The starting design was a 66-residue minibinder with two helices and their connecting loop lying against its target, a LuxR family transcriptional regulator from Salmonella enterica. Every structure and outcome described here was predicted by computer, and none was tested experimentally.

Target sequence: MTDLPQTNQTSRSREIRQGSLIVTVRDTDMLTPLELEMVCYLLQGFSLSQIACLRHRSIKTVSIQKQQACRKLGCASTATLLLALLDNGIVTLRRAGDGNRA

Starting binder: MSEERFKALLELFKKMLKKLRKRYGDLSFKEIKKFLLKQFFNDFGFNEEERKIFKRQFEEFMKEQQ

Backbone model:
């Protein structure tokens, strides 16, 4: 998770389930693999301390990575980070199983 | 948090939600709202009372839009 997966895939996506929503996170050149992994944890609802524990890093290091990702995407906070991810196509939303219904 | 910051975050939430509803019109509004609330509460450090007030004020806003 801290590195690119061991697979040979050049493009990868991850799916995060939030109730009946599927949040898809795609690989991007705009973020480092570590920053993208941190984004995935944030979208799952992990706190910075939980992410630090999972990655065996200090909370300060994880906070800096979050700020760097925000800066790269031109946003001031993690909340607006979601909007930037959606606008750039890095993150998309769909409904599980029937997301194309009105 | 300050009242001014709270109101600014509520306005931001409304704008983000409106944008998501327009872009993802085929998705459940309830589910998009829940997801966005979770992101906001985590990011801005809302305590339990602030979360309750935020949800209530947003629901009141939604009723006024009818």

On the binder's first helix, Met16 and Lys19 rested on the target's Leu83, Leu20 met Leu86, and Arg23 formed a salt bridge with Asp87. In the loop, Tyr24 and Leu27 gathered around the target's Leu93. The second helix ran from the target's strands, where the binder's Glu31, Phe35 and Lys38 made contact, to the target's Gly45 and Ala79. Each variant was built on the best design so far, the baseline, and compared with it.

Against the starting baseline, D26G was predicted to leave binding about the same. Neither aspartate nor glycine held a steady contact from this loop position, so the side chain probably contributed little. The binder's Glu31 let go of the target's Ser20 at no evident cost, and the swap was not kept.

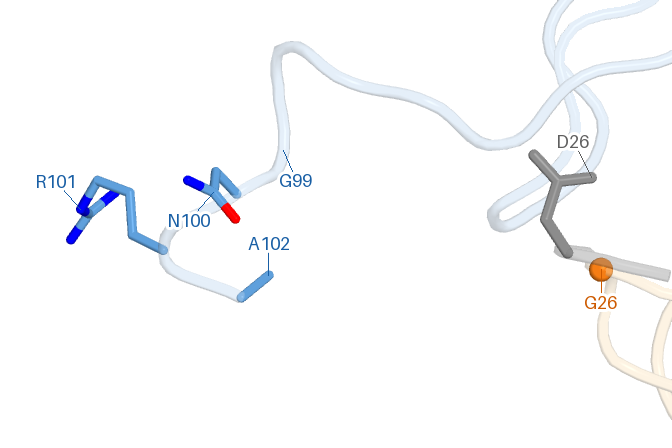
D26G near the target's Gly99, Asn100, Arg101 and Ala102, with the old side chain in gray, the new one in orange and target residues in blue. Throughout, dashed lines are the polar contacts of just the one model drawn; the text counts only contacts that most of the models share.

Carrying L36I and F40I, the binder was expected to bind worse than the baseline. On its second helix, Leu36 had grazed the target's Leu82 and Phe40 had covered Ala79, but neither isoleucine kept a steady contact. Isoleucine branches close to the backbone and may have lacked the reach. The loop gained hydrogen bonds to the target's Leu93 and Arg95, but the pair was dropped, with each swap's share of the loss unknown.

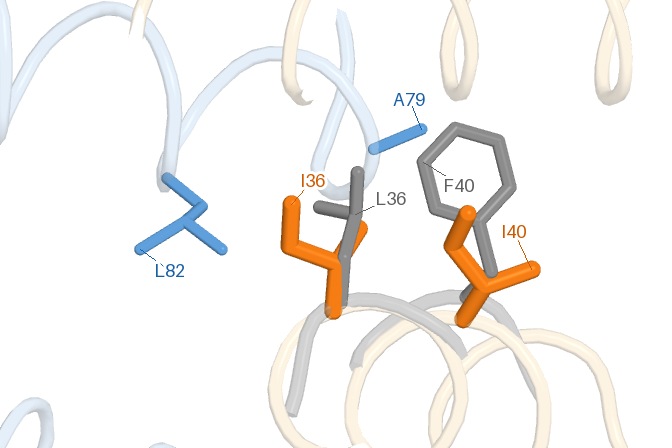
L36I and F40I beside the target's Ala79 and Leu82.

Versus the baseline, N42G bound better in the prediction. Asn42, on the second helix, had hydrogen-bonded to the backbone of the target's Gly45, whereas glycine only brushed the stretch from Gly45 to Leu48. Meanwhile the binder's Phe35 reached the target's Leu43, and Lys38 settled against Gln44 and Gly45. Removing the side chain may have let the helix sit closer. This variant became the baseline.

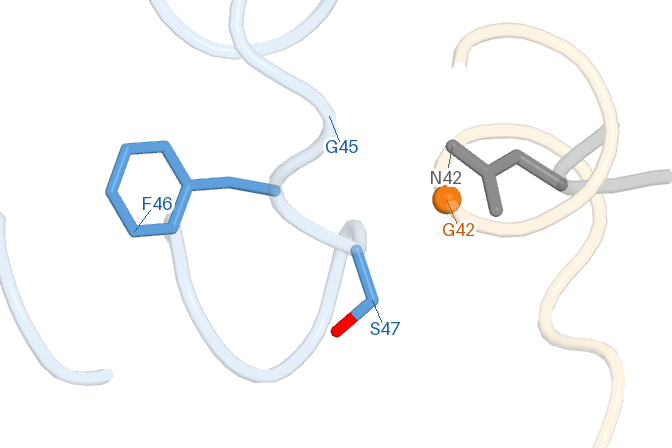
N42G next to the target's Gly45, Phe46 and Ser47.

Y24F was predicted to make a far poorer binder. In the loop, Tyr24 had lain against the target's Leu86 and Leu93, and with phenylalanine the binder could not be placed with confidence. The swap removes only a hydroxyl, which suggests that group mattered, although the baseline's contacts did not show why. Tyrosine stayed.

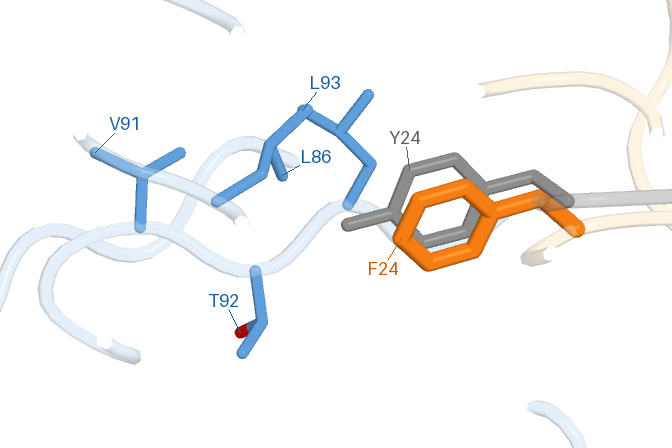
Y24F with the target's Leu86, Val91, Thr92 and Leu93.

With K38Y and F44W, predicted binding fell far below the baseline. The binder's Lys38 had leaned on the target's Gln44 and Gly45, and Phe44 on Ala79. Both swaps added bulk to the second helix, perhaps too much, but no reliable pose emerged to show which was responsible. Neither was kept.

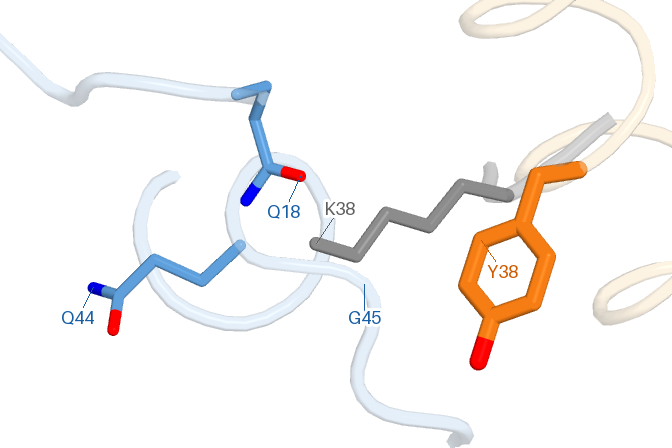
K38Y, one swap of the pair, near the target's Gln18, Gln44 and Gly45.

Versus the baseline, G42M was computed to bind worse. Methionine pressed on the target's Gly45, which glycine had only skimmed, but the binder's Lys38 lost its hold on Gln44 and Gly45. Since asparagine had also trailed glycine, a side chain here seemed to act as a spacer between the helix and the target's loop. Glycine remained.

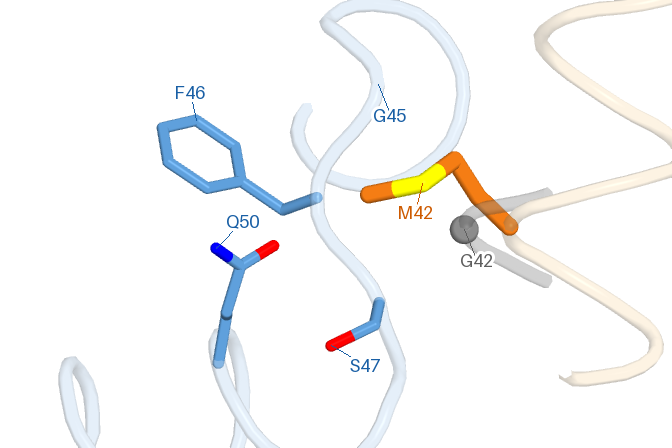
G42M facing the target's Gly45, Phe46, Ser47 and Gln50.

Together, M16N and K38R were predicted to yield a better binder. On the first helix, Asn16 gave up methionine's packing against the target's Leu82 and Leu83, retaining only a light touch on Leu83. On the second, Arg38 left the target's Gly45, stayed on Gln44 and hydrogen-bonded to Gln18, a span that suits arginine's long chain and broad polar tip. The binder's Glu31 also engaged Gln18, and the Asp26 backbone bonded to the target's Arg95. This variant could not apportion the credit, and both swaps entered the baseline.

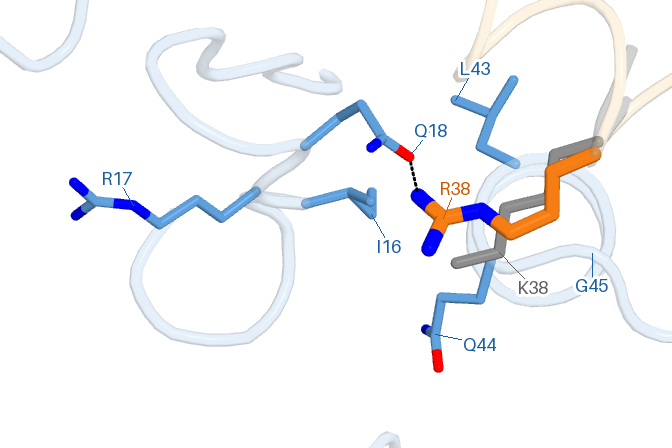
K38R, one swap of the pair, between the target's Ile16 to Gln18 and Leu43 to Gly45.

Carrying D43F, the binder was expected to bind far worse. Asp43, on the second helix, had touched the target's Leu42 and formed a salt bridge with Lys66. Phenylalanine lay against Leu42 and Thr78 but offered the lysine no opposing charge, a likely cause of the drop. The binder's Glu31 and Lys34 also came away from the target's Gln18. The swap was discarded.

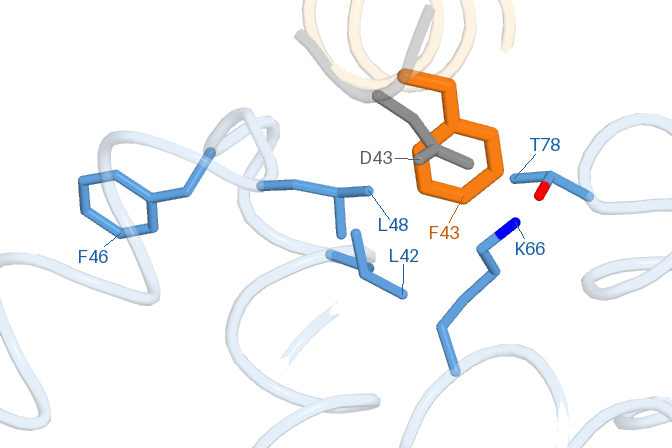
D43F among the target's Leu42, Phe46, Leu48, Lys66 and Thr78.

Against the baseline, E31Y bound far worse in the prediction. Glu31, early in the second helix, had hydrogen-bonded to the target's Gln18 and rested on Leu21. The tyrosine variant had no trustworthy pose, so one can only infer that a large, uncharged ring fitted poorly beside these strands. It was set aside.

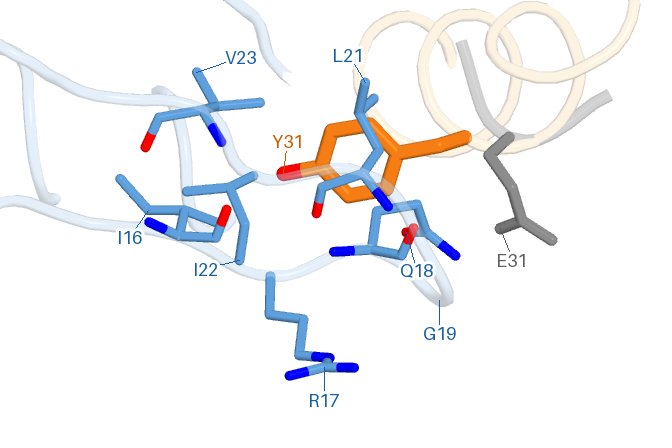
E31Y laid onto the baseline's pose, near the target's Gln18, Gly19, Leu21 and Val23.

L20A was predicted to leave the binder far poorer. Leu20 had reached from the first helix to the target's Leu86, while alanine made no lasting contact and probably left a gap against this hydrophobic surface. Elsewhere, the binder's Leu12 lost the target's Ala79 and Glu31 lost Gln18. Leucine was retained.

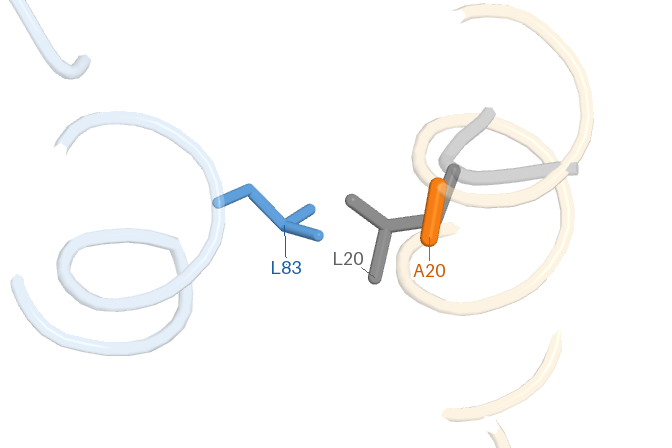
L20A near the target's Leu83, with the old binder laid onto the new pose.

With E31D, the binder was expected to bind far better than the baseline. Aspartate gave up glutamate's hydrogen bond to the target's Gln18 and its contact with Leu21. Instead it nestled against Gln18 and Gly19 and hydrogen-bonded to both the backbone and the side chain of Ser20. The same charge on a shorter chain apparently suited this turn between strands. The binder's Leu36 also packed against the target's Leu82, and the variant became the baseline.

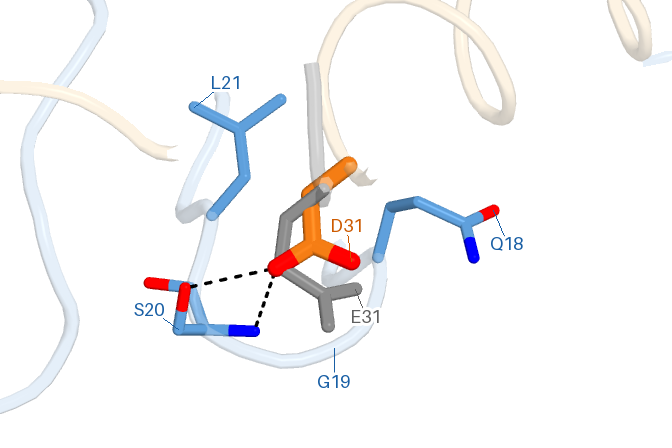
E31D at the target's Gln18, Gly19, Ser20 and Leu21.

Versus this baseline, Y24F with Q39L was computed to bind far worse. Phe24 kept tyrosine's contacts with the target's Leu86 and Leu93. On the second helix, Leu39 traded glutamine's hydrogen bond to the backbone of the target's Thr78 for packing against Leu42, Leu43 and Leu82. The lost bond may have mattered, but Y24F had already fared badly alone, so Q39L could not be singled out. Both were dropped.

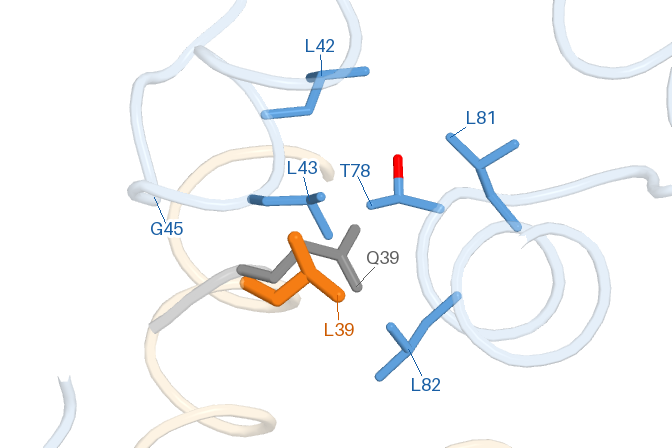
Q39L, one swap of the pair, among the target's Leu42, Leu43, Thr78, Leu81 and Leu82.

D43L was predicted to produce a far poorer binder. In this baseline, Asp43 hydrogen-bonded to the target's Thr78 as well as pairing with Lys66. Leucine sat against Leu42 and Thr78 but could make neither polar interaction. It is much closer to aspartate in size than phenylalanine is, so the two results pointed to lost polarity more than to bulk. Aspartate stayed.

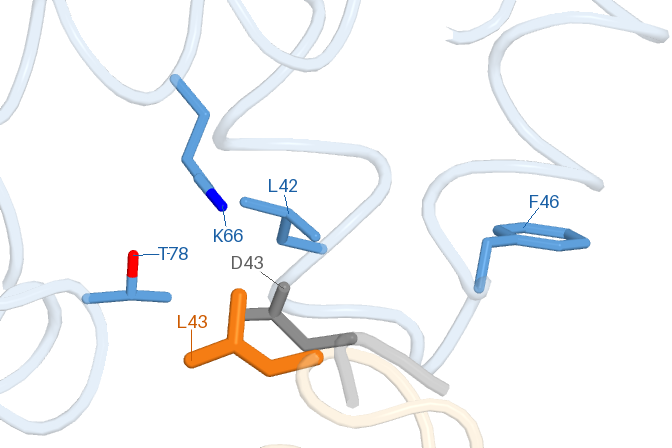
D43L beside the target's Leu42, Phe46, Lys66 and Thr78.

Carrying R38E, the binder was expected to bind far worse. Arginine had linked the target's Gln18 and Gln44, whereas glutamate, shorter and oppositely charged, held neither steadily. The effects reached the first helix, where Leu12 and Asn16 lost the target's Ala79, suggesting that Arg38 helped steady the whole pose. The swap was not kept.

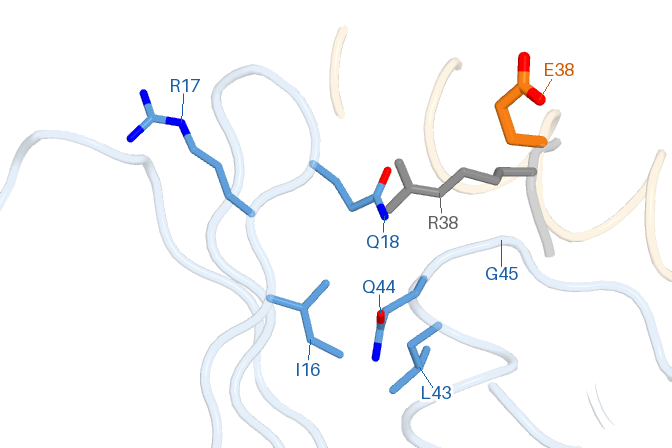
R38E near the target's Arg17, Gln18, Gln44 and Gly45.

Against the baseline, R38K bound worse in the prediction. Lysine preserved the positive charge and the hydrogen bond to the target's Gln18, but lost Gln44. Arginine's broader tip seemed better able to serve both glutamines at once. By undoing K38R alone, this variant showed that arginine made a predicted contribution of its own, and it remained.

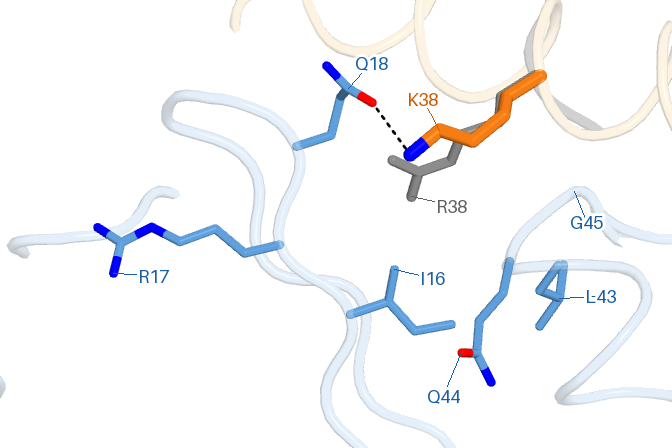
R38K with the target's Arg17, Gln18, Gln44 and Gly45.

L20V was predicted to leave the binder far poorer. Leu20 now lay against the target's Leu82 and Leu83, and valine reached only Leu83. The binder's Gln39 also lost its bond to the target's Thr78, and Asp43 slipped off Leu42. Like alanine, valine was probably too short to fill the space, and leucine stayed.

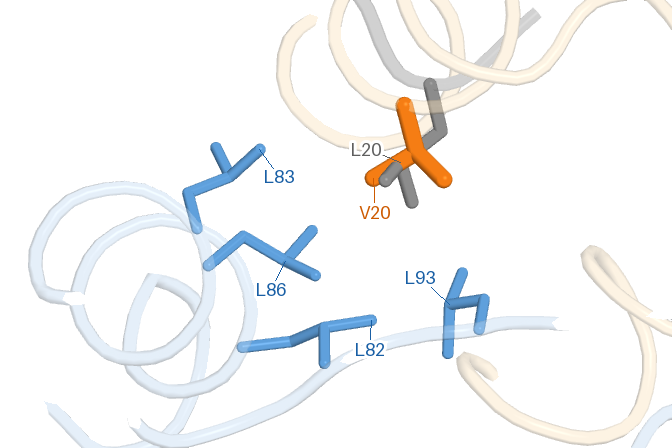
L20V facing the target's Leu82, Leu83, Leu86 and Leu93.

The best design overall carried M16N, E31D, K38R and N42G. It had a confidently modelled interface and was predicted to bind far better than the start.

Final binder: MSEERFKALLELFKKNLKKLRKRYGDLSFKDIKKFLLRQFFGDFGFNEEERKIFKRQFEEFMKEQQ

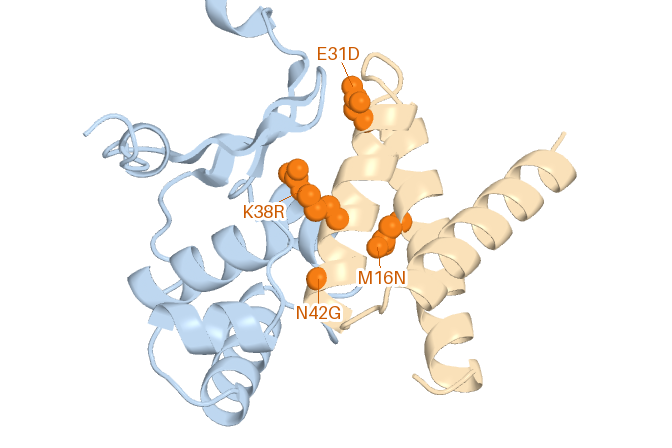
The final complex, with the target in pale blue, the binder in pale orange and the side chains that differ from the start as orange spheres.

For this target, the predictions favored hydrophobic packing held in place by well-fitted polar groups. The target's Leu82, Leu83, Leu86 and Leu93 were best met by a full-length leucine at binder position 20 and a tyrosine, hydroxyl included, at 24. The binder's Phe35 spread from the target's strands to Leu43 and Leu82, though it was never swapped. Asn16, Leu36, Gln39, Phe40 and Phe44 also made contact, but were changed only in pairs, so their individual needs remained uncertain.

Among the polar sites, the predictions favored a short acid at binder position 31 for the target's Ser20, arginine at 38 to span Gln18 and Gln44, and aspartate at 43 for Lys66 and Thr78. At 42, opposite the target's Gly45, glycine did best. They argued against shortening Leu20, stripping the hydroxyl from Tyr24, putting a bulky ring at 31 or an acid at 38, adding a side chain at 42, and making 43 hydrophobic.